# Fitting an antibody to a carrier domain-containing protein

The site on this carrier domain-containing protein posed a mixed chemical problem. Hydrophobic helical side chains lay beside serines, amides and acidic loops, and any polar group that a binder covered would have to give up some of its contact with water. All structures and binding effects described here were computed by a predictive model, not measured in a laboratory.

Target sequence: MNDLEKELAALMIGELNLEDIQLDALTADTPLYGEGFGLDSIDILEVALLISKKYGFELRSGDPDNQKIFASLGSLAAYVAEHRTR

Starting antibody Fv: VH: EVQLVQSGAEVKKPGSSVKVSCKASGGDFSRHWISWVRQAPGQGLEWMGAILPVLYLTNYAQKFQGRVTITADESTSTAYMELSSLRSEDTAVYYCARDIYKDLNIGYWGQGTLVTVSS VL: NFMLTQPHSVSESPGKTVTISCTRSSGSFDSEHVQWYQQRPGSAPTTVIYEANKRFSGVPDRFSGSIDSSSNSASLTISGLKTEDEADYYCQSVDKKRMRAIFGGGTKLTVL

Predicted complex (target, then binder):
Amino acid sequence: MNDLEKELAALMIGELNLEDIQLDALTADTPLYGEGFGLDSIDILEVALLISKKYGFELRSGDPDNQKIFASLGSLAAYVAEHRTR
Amino acid sequence: EVQLVQSGAEVKKPGSSVKVSCKASGGDFSRHWISWVRQAPGQGLEWMGAILPVLYLTNYAQKFQGRVTITADESTSTAYMELSSLRSEDTAVYYCARDIYKDLNIGYWGQGTLVTVSS
Amino acid sequence: NFMLTQPHSVSESPGKTVTISCTRSSGSFDSEHVQWYQQRPGSAPTTVIYEANKRFSGVPDRFSGSIDSSSNSASLTISGLKTEDEADYYCQSVDKKRMRAIFGGGTKLTVL
């Protein structure tokens, strides 16, 4: 995992109290929803708000591209790297 | 009060496609899963897939992977289900349903849409 | 994936109590993801119980739900049985790893 992927994983683990997730067991391909992080629908919406505020960008509600963004840890990190303003 | 109103009954030929609509009102359309569930005559309920509109996340039942496409339009609070390559065994009532709070805990049901596939 | 198995039919007399079972084939039930639906002939399903034991809005308190971890089963219990309770009943749970909904096969309740 690159530095941003590690940062995002640590953010999600800490903010969502994901006690069963070990940072060193994660990969860029780890899914956010379902099997990987095991986030429920409320959790993944909270992640969307947290990253938008922390990295200074807006996600477009209902955009089909959101599916690709939230597919995995790596896809989320790539989007943040491309769009962050802080 | 949450309401789900579906498009009208359809008669289709084998090999064609059908697209059923589901208009939601009285709730937060974008932040809840919308599922599609079908029921063949005399049979049980069969989950086909769902969408979370705000993030456009889709999950499909393995049986329908590649044949079903679920979409949503937040501006009209409407979800859609399109089933392709129709066969006679696809004759069923198709329901849309919304979760209560989260995670496919289905709670609110549309009235159903009969799709008849006749050869 | 797992399967949910229900009895095909159950019957009981008015005023009595009936219990409809829903057995999960593998893995343990998660109480947060167990629902029960009632479906009368020709009608859409309506929600009776959610999250294993919570009654949906407007559902009488004679309807209740539970989980028995020793048998890995959920149950819908209807006390004070009325003729209008005659319907098909479905349990539903969620495969959380894949985020897919799973329905039981349904149980026809006859009130004699």

Numbering runs sequentially along each chain and does not follow an antibody scheme.

## Design 1: light-chain K to Q at position 96

Light-chain K96, in CDR-L3, only grazed target G34 and E35. Predicted affinity following its substitution with Q turned out essentially unchanged. The glutamine made no lasting contact, suggesting that the charge here mattered little, and the starting design remained the baseline.

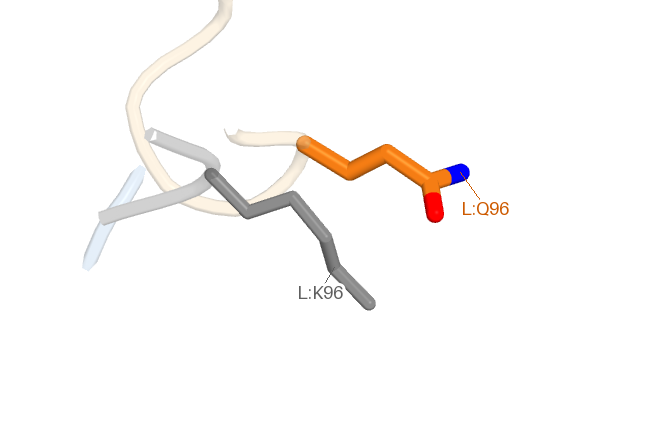
Light-chain K to Q at position 96, with the old side chain gray and the new one orange; target residues, blue in close-ups, are too distant to appear. The close-ups each come from a single predicted structure, whose polar contacts are dashed; the description keeps to bonds found in a majority of the models.

## Design 2: heavy-chain L to Y at position 104

Heavy-chain L104, in CDR-H3, had no consistent contact with the target. For this binder, substituting Y was predicted to help binding, and the design became the baseline. The contacts did not explain why: tyrosine also stayed clear, while heavy-chain R31 and V54 left target L45 and heavy-chain K102 lost its salt bridge to target D40.

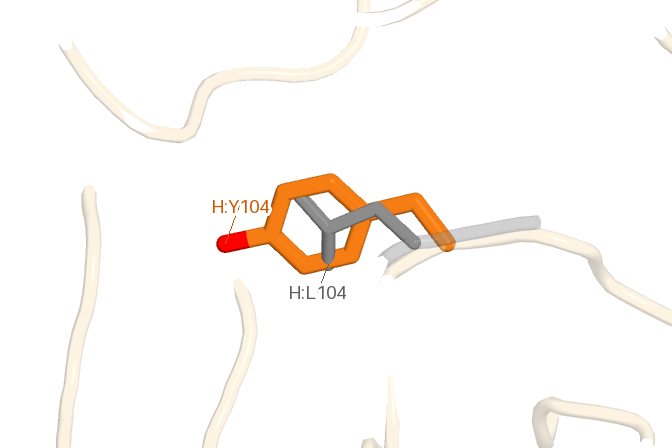
Heavy-chain L to Y at position 104, with no target residue near enough to draw.

## Design 3: heavy-chain L to F at position 52

Heavy-chain L52, in CDR-H2, just brushed target S41. For the F variant, the modelled strength of binding grew, and the substitution was kept. The ring rested against S41, heavy-chain R31 and V54 regained target L45, and light-chain M99 met target G34. The larger nonpolar side chain probably filled space that leucine had left open.

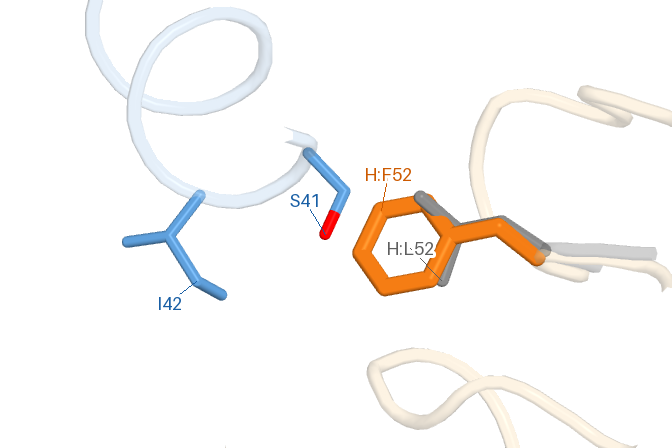
Heavy-chain L to F at position 52, beside target S41 and I42.

## Design 4: heavy-chain W to Q at position 33

Heavy-chain W33, in CDR-H1, lay against target Y33 and S41 and hydrogen-bonded to the serine. The computed outcome for Q, compared with the baseline, was a gain, and it was carried forward.

Glutamine hardly reached either residue, and heavy-chain D103 lost a hydrogen bond to target Y33. However, heavy-chain F52 now met target I42 and L45, and heavy-chain L57 met target S41. Removing the bulky indole may have let CDR-H2 settle more closely.

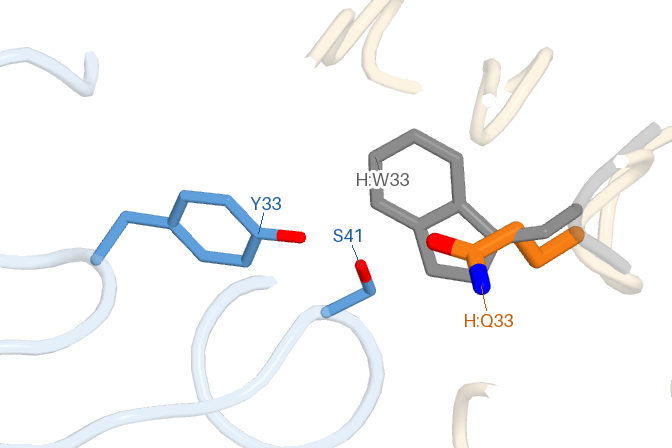
Heavy-chain W to Q at position 33, beside target Y33 and S41.

## Design 5: heavy-chain L to V at position 55

Heavy-chain L55, in CDR-H2, nestled among target I44, L45, L59 and F70, its backbone hydrogen-bonded to that of target Q67. Consider V here, which tended to leave predicted binding alone, so the baseline stood. Valine lost L59 and the backbone bond but retained I44, L45 and F70. That hydrophobic contact, perhaps aided by adjustments elsewhere, apparently sufficed.

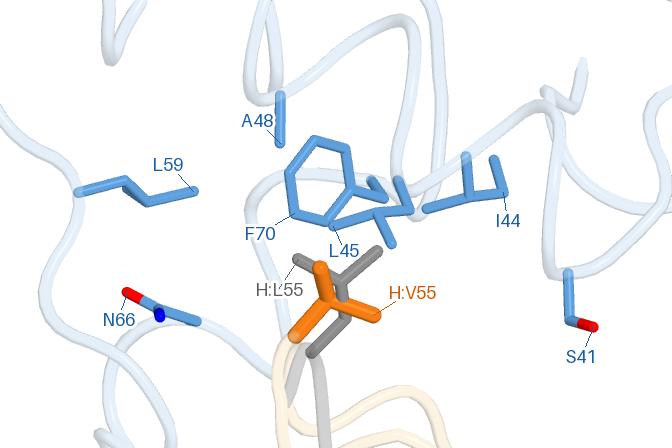
Heavy-chain L to V at position 55, among target I44, L45, L59 and F70.

## Design 6: heavy-chain D to E at position 103

Heavy-chain D103, in CDR-H3, hydrogen-bonded to the side chain and backbone of target S41 while touching the similarly charged target D40. Computed affinity with E turned out about the same, and D stayed. Glutamate preserved these interactions and added a hydrogen bond to target Y33, a benefit possibly offset by the cost of ordering a longer side chain.

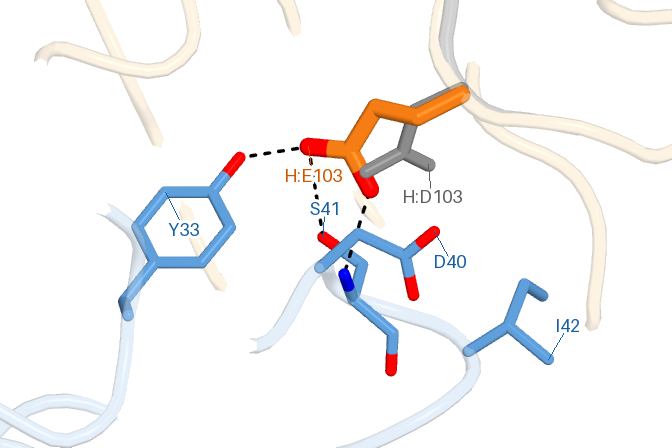
Heavy-chain D to E at position 103, near target Y33, D40 and S41.

## Design 7: heavy-chain F to R at position 52

Heavy-chain F52 covered target S41, I42 and L45. Substituting R was predicted to hinder binding, so F was retained. Arginine hydrogen-bonded to S41 and still reached L45, but lost I42. A charged group was probably a poor replacement for a ring beside these hydrophobic residues.

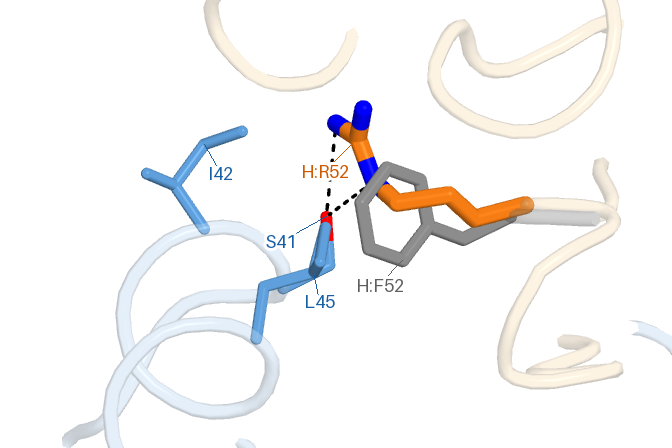
Heavy-chain F to R at position 52, facing target S41, I42 and L45.

## Design 8: heavy-chain L to K at position 55

Heavy-chain L55 occupied the patch formed by target I44, L45, L59 and F70. For the K variant, predicted binding strength shrank sharply, and the baseline held. Lysine touched target I44, L45 and A48 but lost L59, F70 and the Q67 backbone bond, and neighbouring heavy-chain V54 also lost contacts. Stripping water from a charge in such oily surroundings was probably costly.

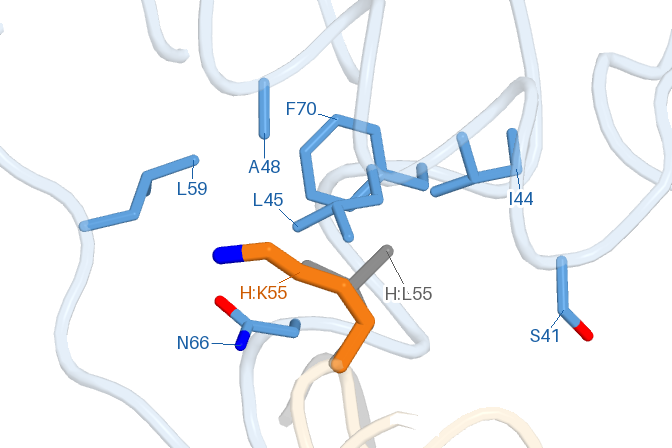
Heavy-chain L to K at position 55, among target I44, L45, A48 and F70.

## Design 9: heavy-chain L to D at position 55

Heavy-chain L55, on that same nonpolar patch, was next replaced with D. The modelled outcome against the baseline was a large loss, so leucine stayed. Aspartate contacted target I44 and F70 and hydrogen-bonded to the L45 backbone, but gave up L59 and the Q67 bond. With both signs faring badly, charge burial itself was the likely problem.

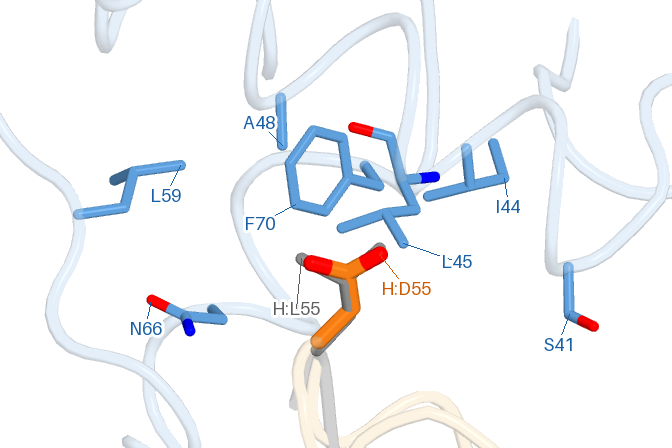
Heavy-chain L to D at position 55, among target I44, L45, L59 and F70.

## Design 10: heavy-chain F to K at position 52

The ring of heavy-chain F52 spanned target S41, I42 and L45. Consider K in its place, which tended to worsen computed binding and was not kept. Lysine touched and hydrogen-bonded to S41 but left I42 and L45. The polar bond apparently could not repay the lost hydrophobic contact.

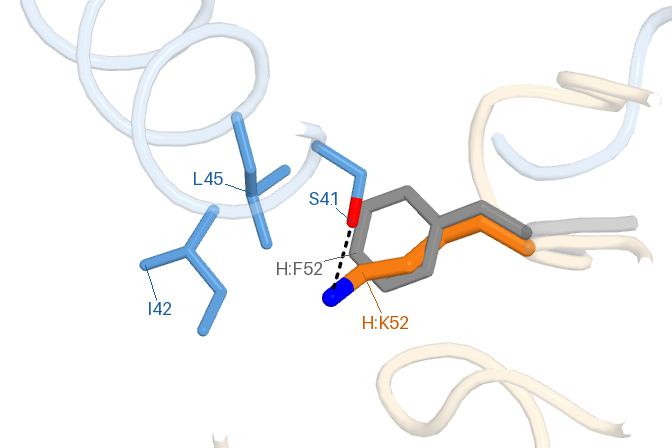
Heavy-chain F to K at position 52, facing target S41, I42 and L45.

## Design 11: heavy-chain L to D at position 57

Heavy-chain L57, in CDR-H2, leaned on target S41, I44 and Q67. Predicted affinity following substitution with D turned out lower, leaving the baseline in place. Aspartate abandoned those partners and hydrogen-bonded to target Y33 instead. Losing nonpolar cover over I44 probably hurt, as might adding an acid to an already acidic site.

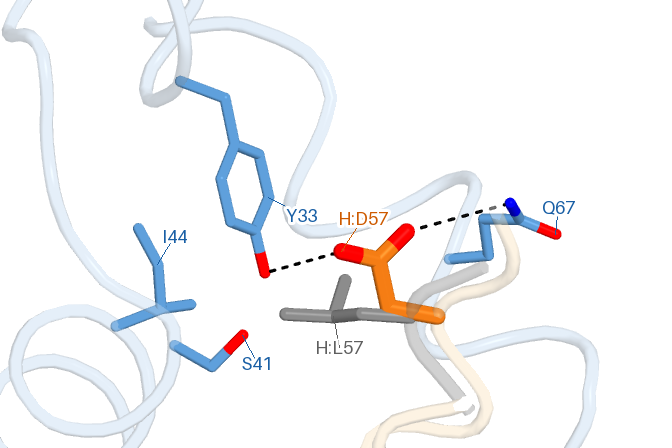
Heavy-chain L to D at position 57, near target Y33, S41, I44 and Q67.

## Design 12: heavy-chain Y to I at position 101

Heavy-chain Y101, in CDR-H3, rested on target I42. For this binder, substituting I was binding-neutral in the prediction, and Y remained. Isoleucine only skimmed I42, which suggested that this particular contact contributed little.

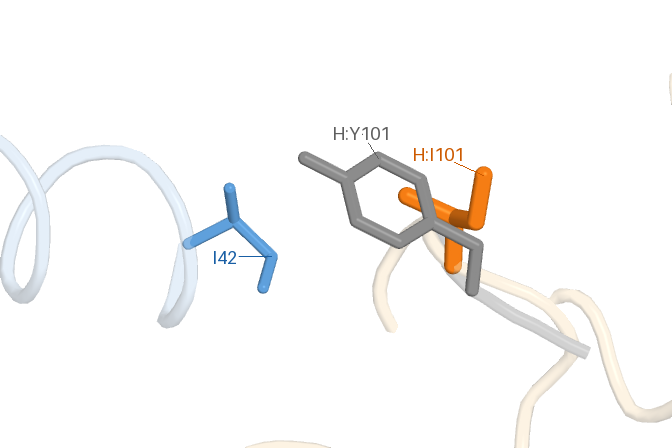
Heavy-chain Y to I at position 101, beside target I42.

## Design 13: heavy-chain Y to F at position 56

Heavy-chain Y56, in CDR-H2, lay along target D63 and P64. For the F variant, the computed strength of binding persisted, and the baseline was unchanged. Phenylalanine kept P64 but lost D63, so the hydroxyl appeared dispensable while a ring still met the proline.

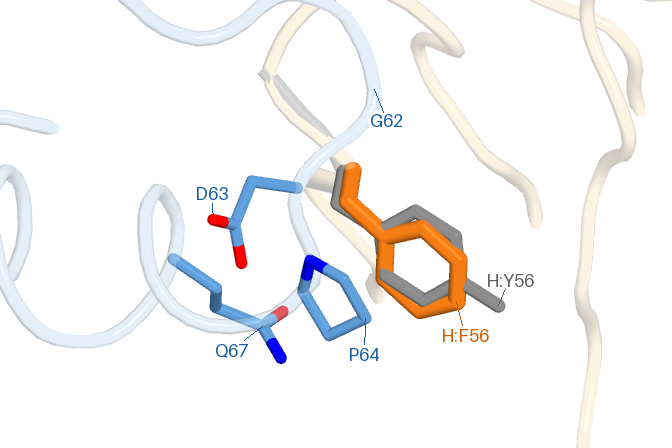
Heavy-chain Y to F at position 56, near target G62, D63, P64 and Q67.

## Design 14: heavy-chain Y to L at position 104

Heavy-chain Y104, now in glancing contact with target Y33, was returned to L. The predicted outcome relative to the baseline was a wash, so Y stayed. Leucine found no stable partner, though heavy-chain D103 regained its hydrogen bond to target Y33. Tyrosine's earlier advantage may have depended on the residues then at heavy-chain positions 33 and 52, but the contacts did not settle this.

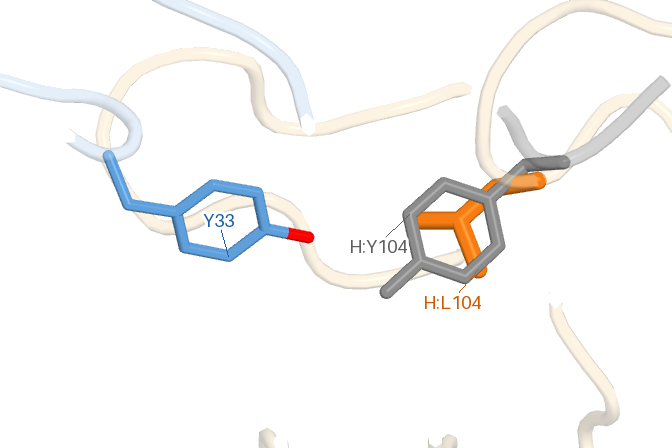
Heavy-chain Y to L at position 104, near target Y33.

## Design 15: heavy-chain F to T at position 52

Heavy-chain F52 pressed against target S41, I42 and L45. Consider the smaller, uncharged T, which tended to worsen modelled binding and was not adopted. Threonine hydrogen-bonded to S41 but reached neither I42 nor L45. Charge alone therefore could not account for the losses here, and the ring's broad nonpolar face seemed to be what mattered.

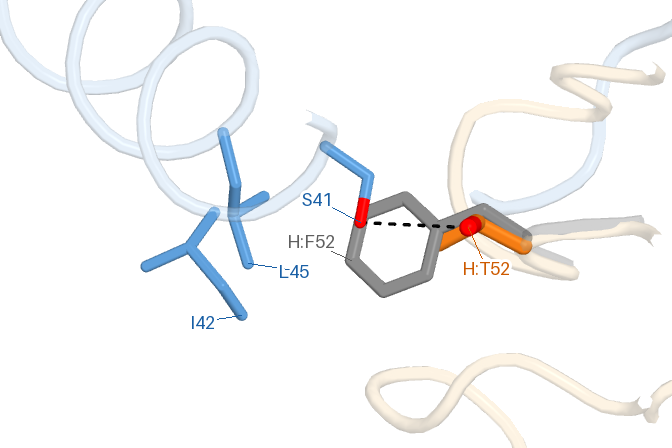
Heavy-chain F to T at position 52, facing target S41, I42 and L45.

## Design 16: heavy-chain T to Y at position 58

Heavy-chain T58, in CDR-H2, hydrogen-bonded to target Q67. Expected affinity following substitution with Y turned out much the same, and T remained. Tyrosine also bonded to Q67 and lay against it, but heavy-chain L55 lost its backbone bond to that residue. These changes may have cancelled out.

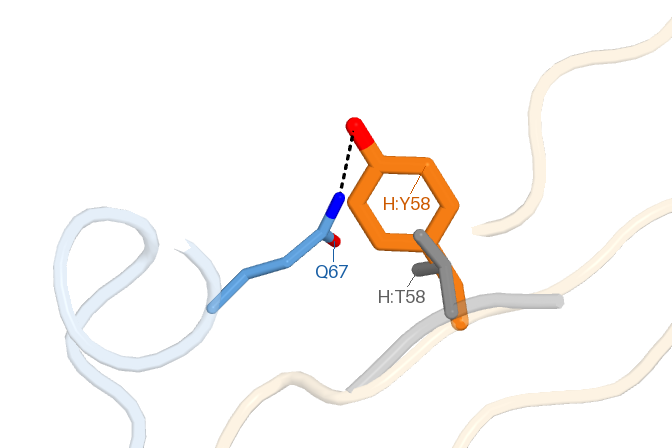
Heavy-chain T to Y at position 58, beside target Q67.

## Design 17: heavy-chain L to W at position 55

Heavy-chain L55 fitted against target I44, L45, L59 and F70. For this binder, W was predicted to hinder binding, and the baseline stood. Tryptophan kept those contacts and added target A48 and N66, yet heavy-chain V54 lost target L45 and heavy-chain D103 eased off target D40. The indole was probably too bulky to fit without disturbing the surrounding interface.

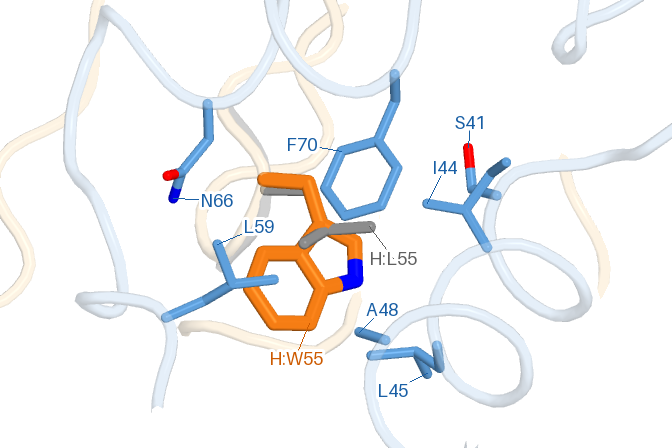
Heavy-chain L to W at position 55, among target I44, L45, A48, L59, N66 and F70.

## Design 18: heavy-chain P to I at position 53

Heavy-chain P53, in CDR-H2, made only faint contact with target G62. For the I variant, predicted binding strength held steady, and P stayed. Isoleucine was equally marginal at G62, suggesting that the loop did not depend on proline's rigidity.

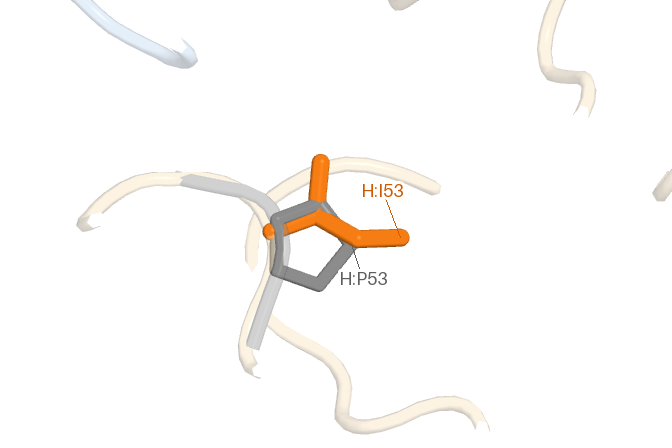
Heavy-chain P to I at position 53, with no target residue near enough to draw.

## The best design

Design 4 was the best overall, with predicted binding far stronger than that of the start. It carried three heavy-chain substitutions: L to Y at position 104, L to F at position 52, and W to Q at position 33.

Final sequence: VH: EVQLVQSGAEVKKPGSSVKVSCKASGGDFSRHQISWVRQAPGQGLEWMGAIFPVLYLTNYAQKFQGRVTITADESTSTAYMELSSLRSEDTAVYYCARDIYKDYNIGYWGQGTLVTVSS VL: NFMLTQPHSVSESPGKTVTISCTRSSGSFDSEHVQWYQQRPGSAPTTVIYEANKRFSGVPDRFSGSIDSSSNSASLTISGLKTEDEADYYCQSVDKKRMRAIFGGGTKLTVL

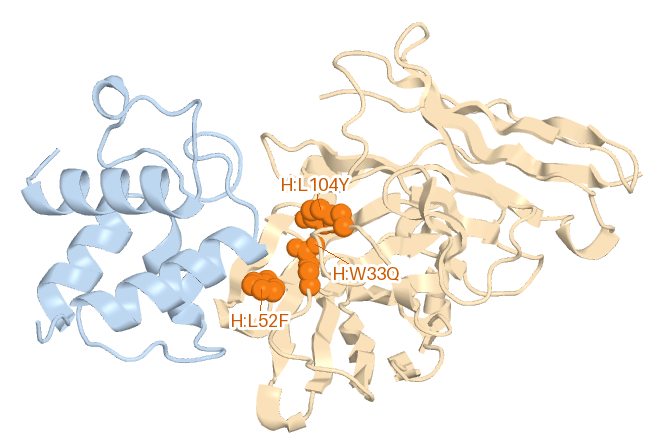
The whole final complex, with the target pale blue, the binder pale orange and the side chains that differ from the start as orange spheres.

## What this target wants from a binder

The predictions favored a hydrophobic CDR-H2 seated against the target's helices. Heavy-chain position 52 did best with phenylalanine across target S41, I42 and L45. Heavy-chain position 55 called for a modest aliphatic side chain, leucine or valine, against target I44, L45 and F70, and heavy-chain position 57 preferred leucine to aspartate. At heavy-chain position 33, glutamine outperformed tryptophan, perhaps by leaving room for that loop.

Around this core, heavy-chain D103 hydrogen-bonded to target S41, heavy-chain E74 to target S61 and G62, and the light-chain K97 backbone to target E35, although the value of these bonds was not isolated. Heavy-chain positions 53, 56, 58, 101 and 103 and light-chain position 96 tolerated the substitutions tried, while tyrosine at heavy-chain position 104 helped only in the starting background.

Above all, the predictions disfavored charge at heavy-chain position 55. They also argued against excess bulk there, an acid at heavy-chain position 57, and trading the ring at heavy-chain position 52 for a hydrogen bond.